An arginine projects from a strand of the target, offering a positive charge to any binder that settles beside it. Around it lie more basic side chains and a few nonpolar ones. The target is a putative ATP-dependent zinc protease domain-containing protein from unclassified Saccharibacteria, possibly a single domain of it, and its partner is a helical minibinder of 67 residues. All structures and binding outcomes here come from computation, not experiment.

Target sequence: MDTVQTKKVIGSAEHIKFPELQDTKVHARVDSGARTSAIWGNASVNEAGHLEVVFFDDPTLRHTFTAYGRLAVATSTGHIDKRFTVRLLAVVKGKKIRATFTIANRASQVYPVLIGRNILRGKFVVDVKQGKKLKTLERQRIAQLQSTLHEEGGV

Starting binder: QLPYTIEELLEKLEKNIDLLGLSEEIQDQIERFADKKDAGELTPEQEKVFEIYKEFQEKVMEKLDAQ

Modelled complex:
Amino acid sequence: MDTVQTKKVIGSAEHIKFPELQDTKVHARVDSGARTSAIWGNASVNEAGHLEVVFFDDPTLRHTFTAYGRLAVATSTGHIDKRFTVRLLAVVKGKKIRATFTIANRASQVYPVLIGRNILRGKFVVDVKQGKKLKTLERQRIAQLQSTLHEEGGV
Amino acid sequence: QLPYTIEELLEKLEKNIDLLGLSEEIQDQIERFADKKDAGELTPEQEKVFEIYKEFQEKVMEKLDAQ
């Protein structure tokens, strides 16, 4: 018998899986203050006018999108950032959700994905005491990997 | 249900009023059409409107570049 509850509880950090990106599973920060979700990637438009994205600075996760968009996002510094967007199928807490993600350079962030209100609204209740937070050593290891994949300051 | 007609969006774009907010409102329409397209529910007329909203977002991006 089905329960009456249709919304799942989500913590402040969770695992998120992307079936269209070779089932890649990463950590995501849940941020109810963000309207639109973000995914770490480097995007450019090729000569055919299609969007090429390398996700998570992983060259095996290079994907081409014939359908994509753009969105203006306010940065924390008050500037307006223009970002490419794509729609991706995501799996969070066992729930399959197709949603728009802005493509953002998150190489300096511990969480490669930000889950915003476009995923949360109507689907989840946030409980900040729950979730799949990174352990201290995992956080350090991920930050080191992200940093070593970018030649900052030295080139 | 729809917060702005196409004509209202054009007026806001022409006046450069709140381009960030306009970008978000246009994106809401783009998302709604994209959901319908994924469900196979767009008519040919709705597909044309969908393309128009995507073009408006590009115009907002151009306006932001000019500021």

## Trial 1: binder position 27

Does p.Gln27Asn bring about stronger binding than the starting design has? Yes, stronger binding is predicted, and the substitution is kept. Both amides rest against target Leu71. With the shorter one, binder Ser23 reaches target Ala72, while binder Glu31 hydrogen-bonds to target Asn118 and switches to the backbone of target Thr100. The benefit may come from these neighbouring adjustments.

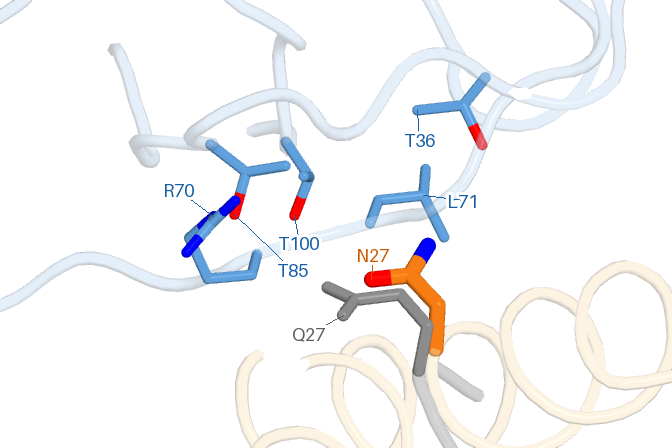
The p.Gln27Asn substitution, with the old side chain in gray, the new in orange, and target residues including Leu71 and Thr100 in blue. Here and below, any dashes link polar atoms that lie close in one sampled model; the text goes by what most predictions agree on, which may be fewer bonds.

## Trial 2: binder position 35

If p.Asp35Asn were the only difference from the best design so far, would binding remain the same? No, it is predicted to increase, so asparagine stays. A salt bridge to target Arg87 becomes a hydrogen bond, and binder Glu31 settles against target Thr100. With binder Glu31 and Asp38 already pairing with that arginine, another acid may be surplus.

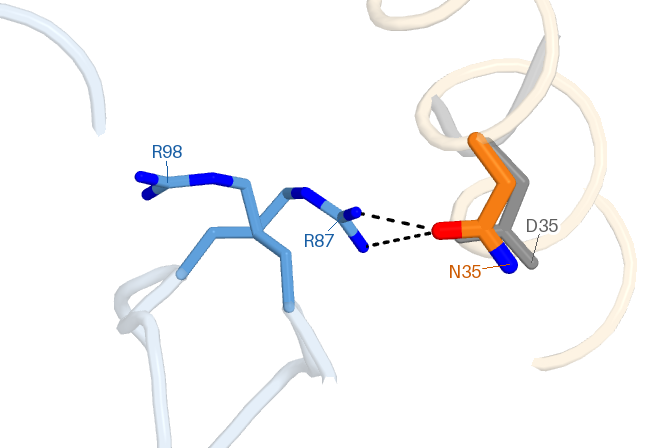
The p.Asp35Asn substitution beside target Arg87 and Arg98.

## Trial 3: binder position 27 again

If p.Asn27Gln were made, would binding suffer? No, predicted binding holds roughly steady, and the design retains Asn27. Glutamine still touches target Leu71, and binder Glu31 regains a hydrogen bond to target Thr100. The contacts do not explain why asparagine's earlier advantage is absent here.

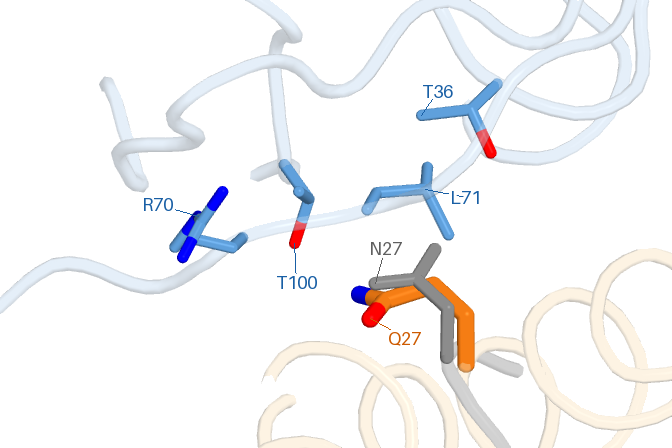
The p.Asn27Gln substitution among target Thr36, Arg70, Leu71 and Thr100.

## Trial 4: binder position 20

Does p.Leu20Gln strengthen binding over the best design so far? Yes, the predicted gain is large, and it carries forward. Leucine lies against target Ala72, Val73 and Ala74. Glutamine preserves those contacts, reaches target Ile80 and hydrogen-bonds to the backbone of target Ala72. Its amide probably satisfies an exposed polar group on the strand, which leucine cannot do.

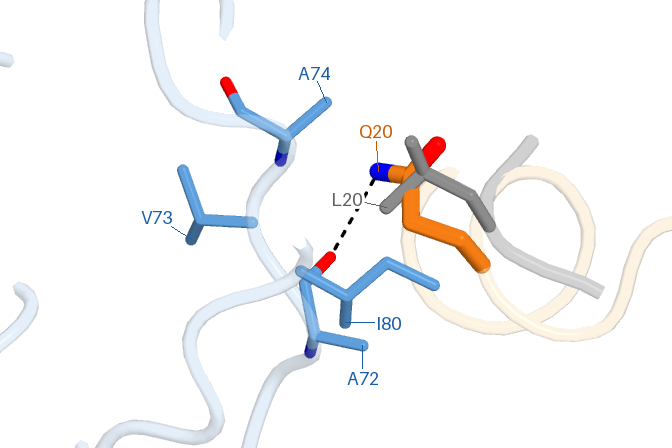
The p.Leu20Gln substitution beside target Ala72, Val73, Ala74 and Ile80.

## Trial 5: binder positions 25, 28 and 32

Would binding remain the same with p.Glu25Asp/p.Asp28Glu/p.Arg32Glu? No, modelled binding increases, and all three are adopted. Binder positions 25 and 28 form salt bridges with target Arg35 before and after, while position 32 has no lasting target contact. Altered reach or a more negative surface may suit this basic site, but no single substitution can take the credit.

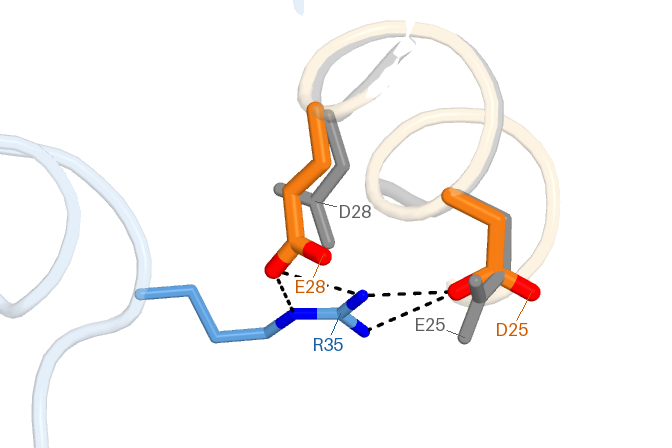
The p.Glu25Asp/p.Asp28Glu substitutions around target Arg35.

## Trial 6: binder position 31

If p.Glu31Met were made, would binding suffer? Yes, predicted binding suffers badly, so glutamate stays. Binder Glu31 forms a salt bridge with target Arg87 and hydrogen bonds with the target's Asn118 and Thr100 backbone. Methionine instead lies against target Tyr68, Val86 and Arg87. The binder shifts, and its Gln20 loses packing along target Ala72 to Ala74, suggesting that glutamate's polar network holds the helix in register.

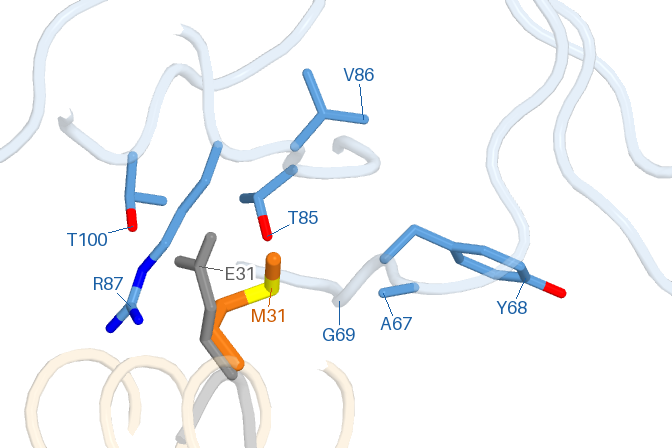
The p.Glu31Met substitution near target Tyr68, Val86 and Arg87, with the old binder laid onto the new pose.

## Trial 7: alanine at binder position 31

Does p.Glu31Ala bring about stronger binding? No, computed binding weakens sharply, and alanine is discarded. It only grazes target Arg87 and Thr100, making none of glutamate's polar bonds. Since both long and short nonpolar side chains fare poorly, the missing carboxylate is the likely cause.

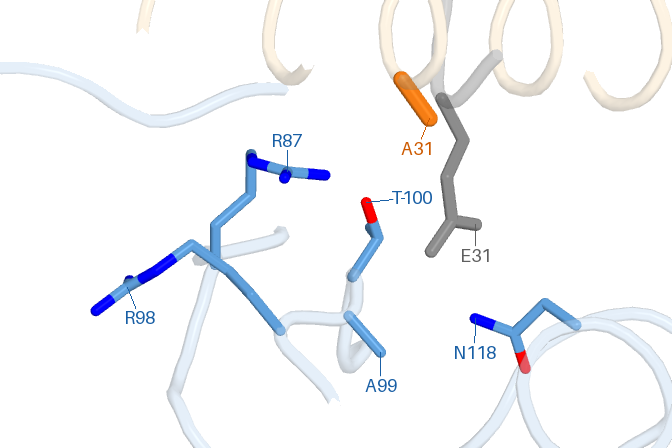
The p.Glu31Ala substitution facing target Arg87, Thr100 and Asn118.

## Trial 8: binder positions 20 and 30

If p.Gln20Phe/p.Ile30Met were the only differences, would binding remain the same? No, it is predicted to fall steeply, and neither is kept. Phenylalanine covers the same target residues as glutamine but cannot hydrogen-bond to the backbone of target Ala72. Binder Ser23 loses its bond there too. These losses plausibly matter, although position 30, which has no steady target contact either way, could contribute indirectly.

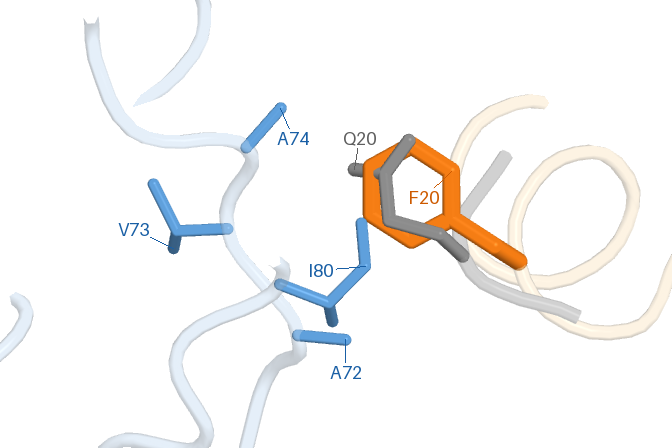
The p.Gln20Phe substitution beside target Ala72, Val73, Ala74 and Ile80.

## Trial 9: binder positions 24 and 28

Would p.Glu24Arg/p.Glu28Ser harm binding? Yes, the predicted loss is severe, and the pair is dropped. Beforehand, binder Glu24 touches target Arg35 and Leu71, and binder Glu28 forms a salt bridge with that arginine. The variant cannot be placed reliably, so its contacts are unknown. Removing acids and adding a positive charge near an arginine probably spoils the electrostatic match.

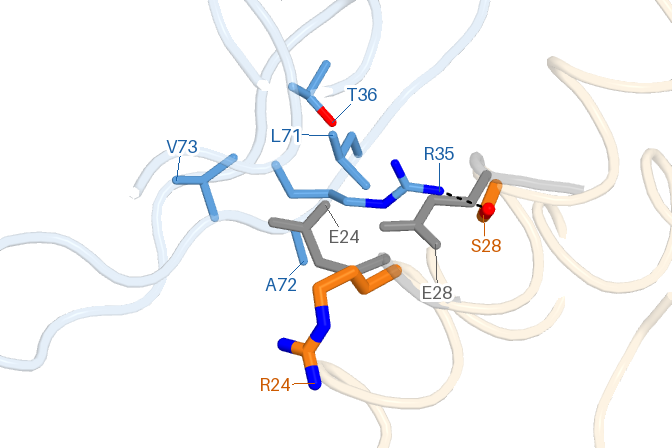
The p.Glu24Arg/p.Glu28Ser substitutions with target Arg35, Thr36 and Leu71.

## Trial 10: binder positions 10 and 21

Does p.Leu10Lys/p.Gly21His give stronger binding than the best design so far? Yes, predicted binding strengthens, and both carry forward. Binder position 10 makes no steady target contact, and His21, like glycine, merely brushes target Arg35. Elsewhere, the backbone of binder Leu64 gains a hydrogen bond to target Lys82, while binder Gln20 loses touch with target Val73. The contacts offer no clear explanation.

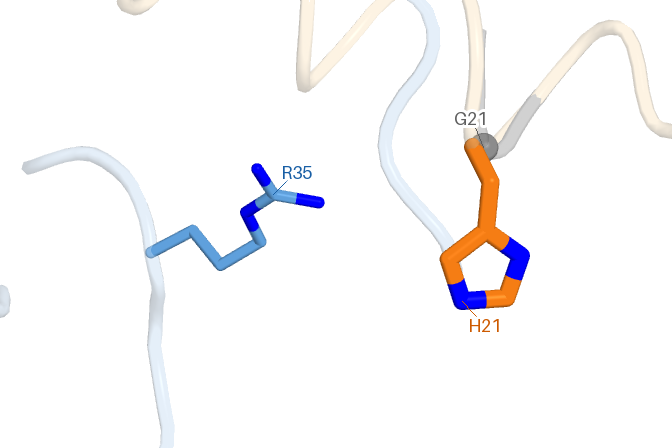
The p.Gly21His substitution near target Arg35.

## Trial 11: binder position 34

With p.Ala34Met as the only difference, would binding remain the same? Yes, it is computed to be about equal, and alanine remains. Either side chain rests on target Arg87, so methionine's extra length finds no new partner.

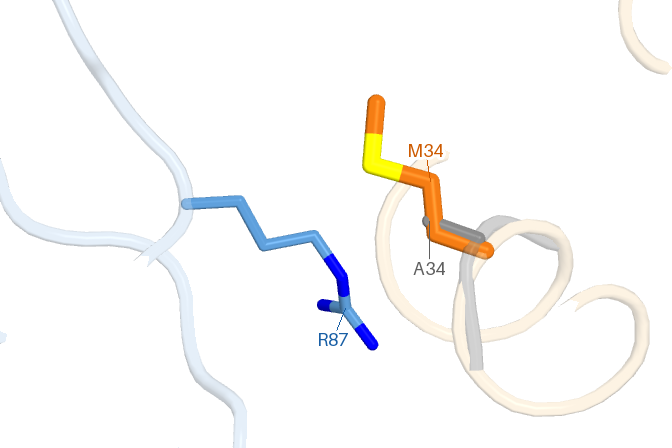
The p.Ala34Met substitution beside target Arg87.

## Trial 12: binder positions 24 and 31

If p.Glu24Lys/p.Glu31Val were made, would binding suffer? Yes, modelled binding drops greatly, and both glutamates stay. No dependable bound arrangement emerges. Valine cannot reproduce glutamate's bonds to target Arg87, Thr100 and Asn118, and lysine may repel target Arg35. Both ideas fit earlier trials, but their shares cannot be separated.

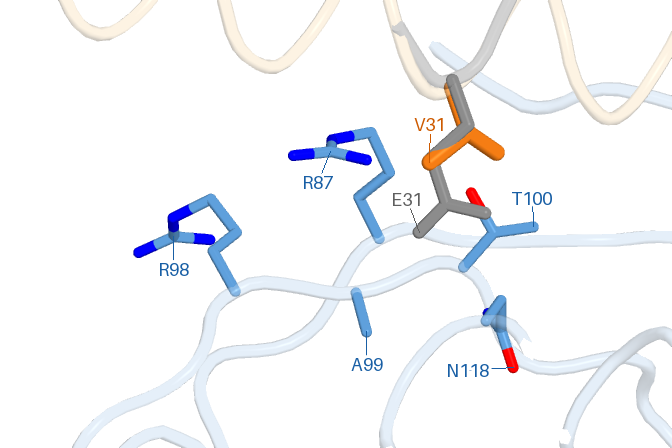
The p.Glu31Val substitution near target Arg87, Thr100 and Asn118, with the variant laid onto the earlier design's pose.

## Trial 13: isoleucine at binder position 20

Does p.Gln20Ile bring about stronger binding? No, predicted binding weakens, so glutamine is retained. Isoleucine still meets target Ala72, Ala74 and Ile80, but like leucine and phenylalanine it lacks the hydrogen bond to the strand's backbone. Packing alone appears to be worth less here.

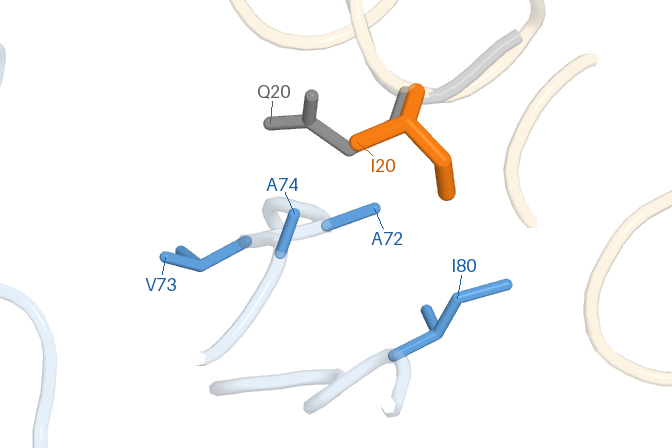
The p.Gln20Ile substitution beside target Ala72, Ala74 and Ile80.

## Trial 14: binder positions 16 and 47

Would binding stay the same with p.Asn16Ala/p.Glu47Gln? No, it is expected to decrease, and neither is adopted. Binder position 16, in a loop, and position 47, in the third helix, have no steady target contact before or after. Binder Leu64 loses its hydrogen bond to target Lys82, but binder Glu24 gains one to target Thr36, leaving the cause unclear.

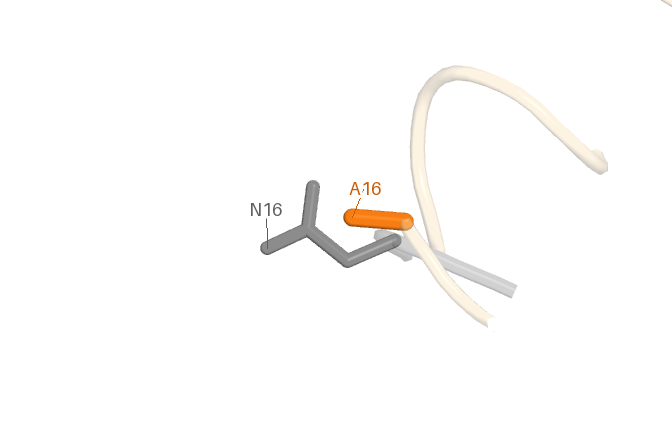
The p.Asn16Ala substitution, with no target residue close enough to draw.

## Trial 15: binder positions 20, 24 and 34

Would binding suffer from p.Gln20Glu/p.Glu24Asn/p.Ala34Trp? Yes, predicted binding declines, and all three are set aside. Binder Glu20 touches target Ala74 and Ile80 but loses the backbone bond to target Ala72, perhaps because a carboxylate lacks glutamine's hydrogen-bond donor. Binder Asn24 bonds to that backbone instead and leaves target Leu71, while tryptophan, like alanine, rests on target Arg87. Any of the three may contribute.

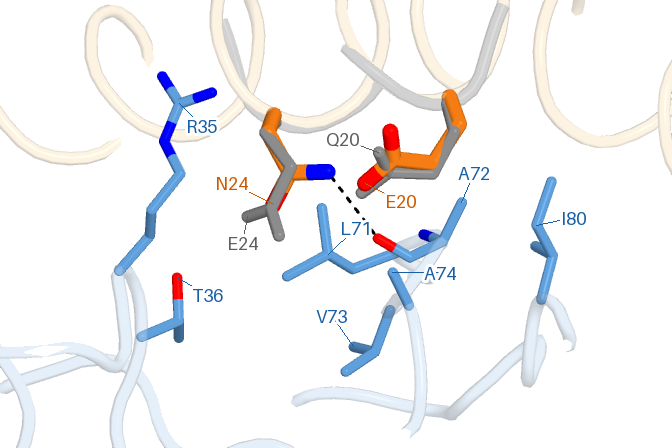
The p.Gln20Glu/p.Glu24Asn substitutions among target Arg35, Leu71, Ala72, Ala74 and Ile80.

## Trial 16: binder position 31 revisited

Does p.Glu31Ala strengthen binding now that the binder carries Lys10 and His21? No, predicted binding is again far weaker, and Glu31 stays. Its bonds to target Arg87, Thr100 and Asn118 vanish, as does the salt bridge from binder Asp65 to target Arg70. The intervening gain apparently cannot make up for this network.

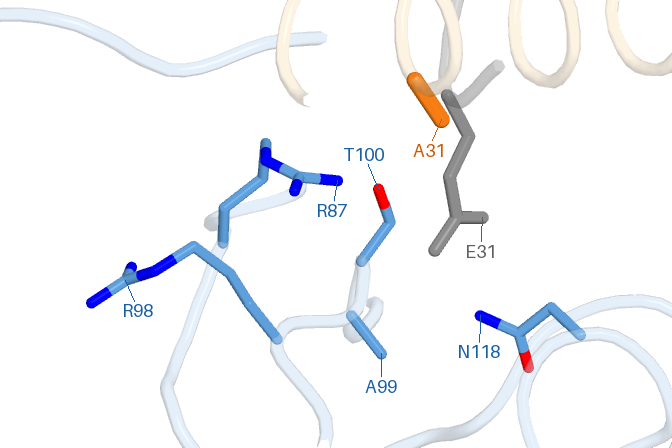
The p.Glu31Ala substitution near target Arg87, Arg98, Thr100 and Asn118.

## What this target wants

The best design overall comes from trial 10 and is predicted to bind far better than the start. It carries p.Leu10Lys/p.Leu20Gln/p.Gly21His/p.Glu25Asp/p.Gln27Asn/p.Asp28Glu/p.Arg32Glu/p.Asp35Asn.

Final binder: QLPYTIEELKEKLEKNIDLQHLSEDINEQIEEFANKKDAGELTPEQEKVFEIYKEFQEKVMEKLDAQ

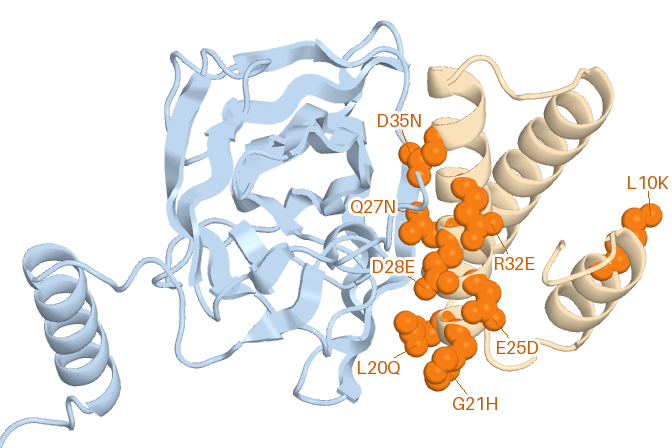
The final complex, with the target in pale blue, the binder in pale orange and side chains that differ from the start as orange spheres.

The predictions favor a polar, acidic face on the binder's second helix. The clearest preferences are glutamate at 31, joining target Arg87, Thr100 and Asn118, and glutamine at 20, combining packing with a hydrogen bond to the backbone of target Ala72. Acids at binder positions 24, 25 and 28 appear to suit target Arg35, though they are tested only in combinations.

Near target Arg87, the predictions favor asparagine over aspartate at binder position 35, and alanine suffices at 34. Either amide serves at 27 once Asn35 is present. The third helix adds contacts that no trial tests directly, including binder Met61 against target Arg70 to Ala72 and binder Asp65 paired with target Arg70 and Lys82.

The predictions argue against nonpolar side chains at binder positions 20 and 31 and, more tentatively, against a positive charge at 24.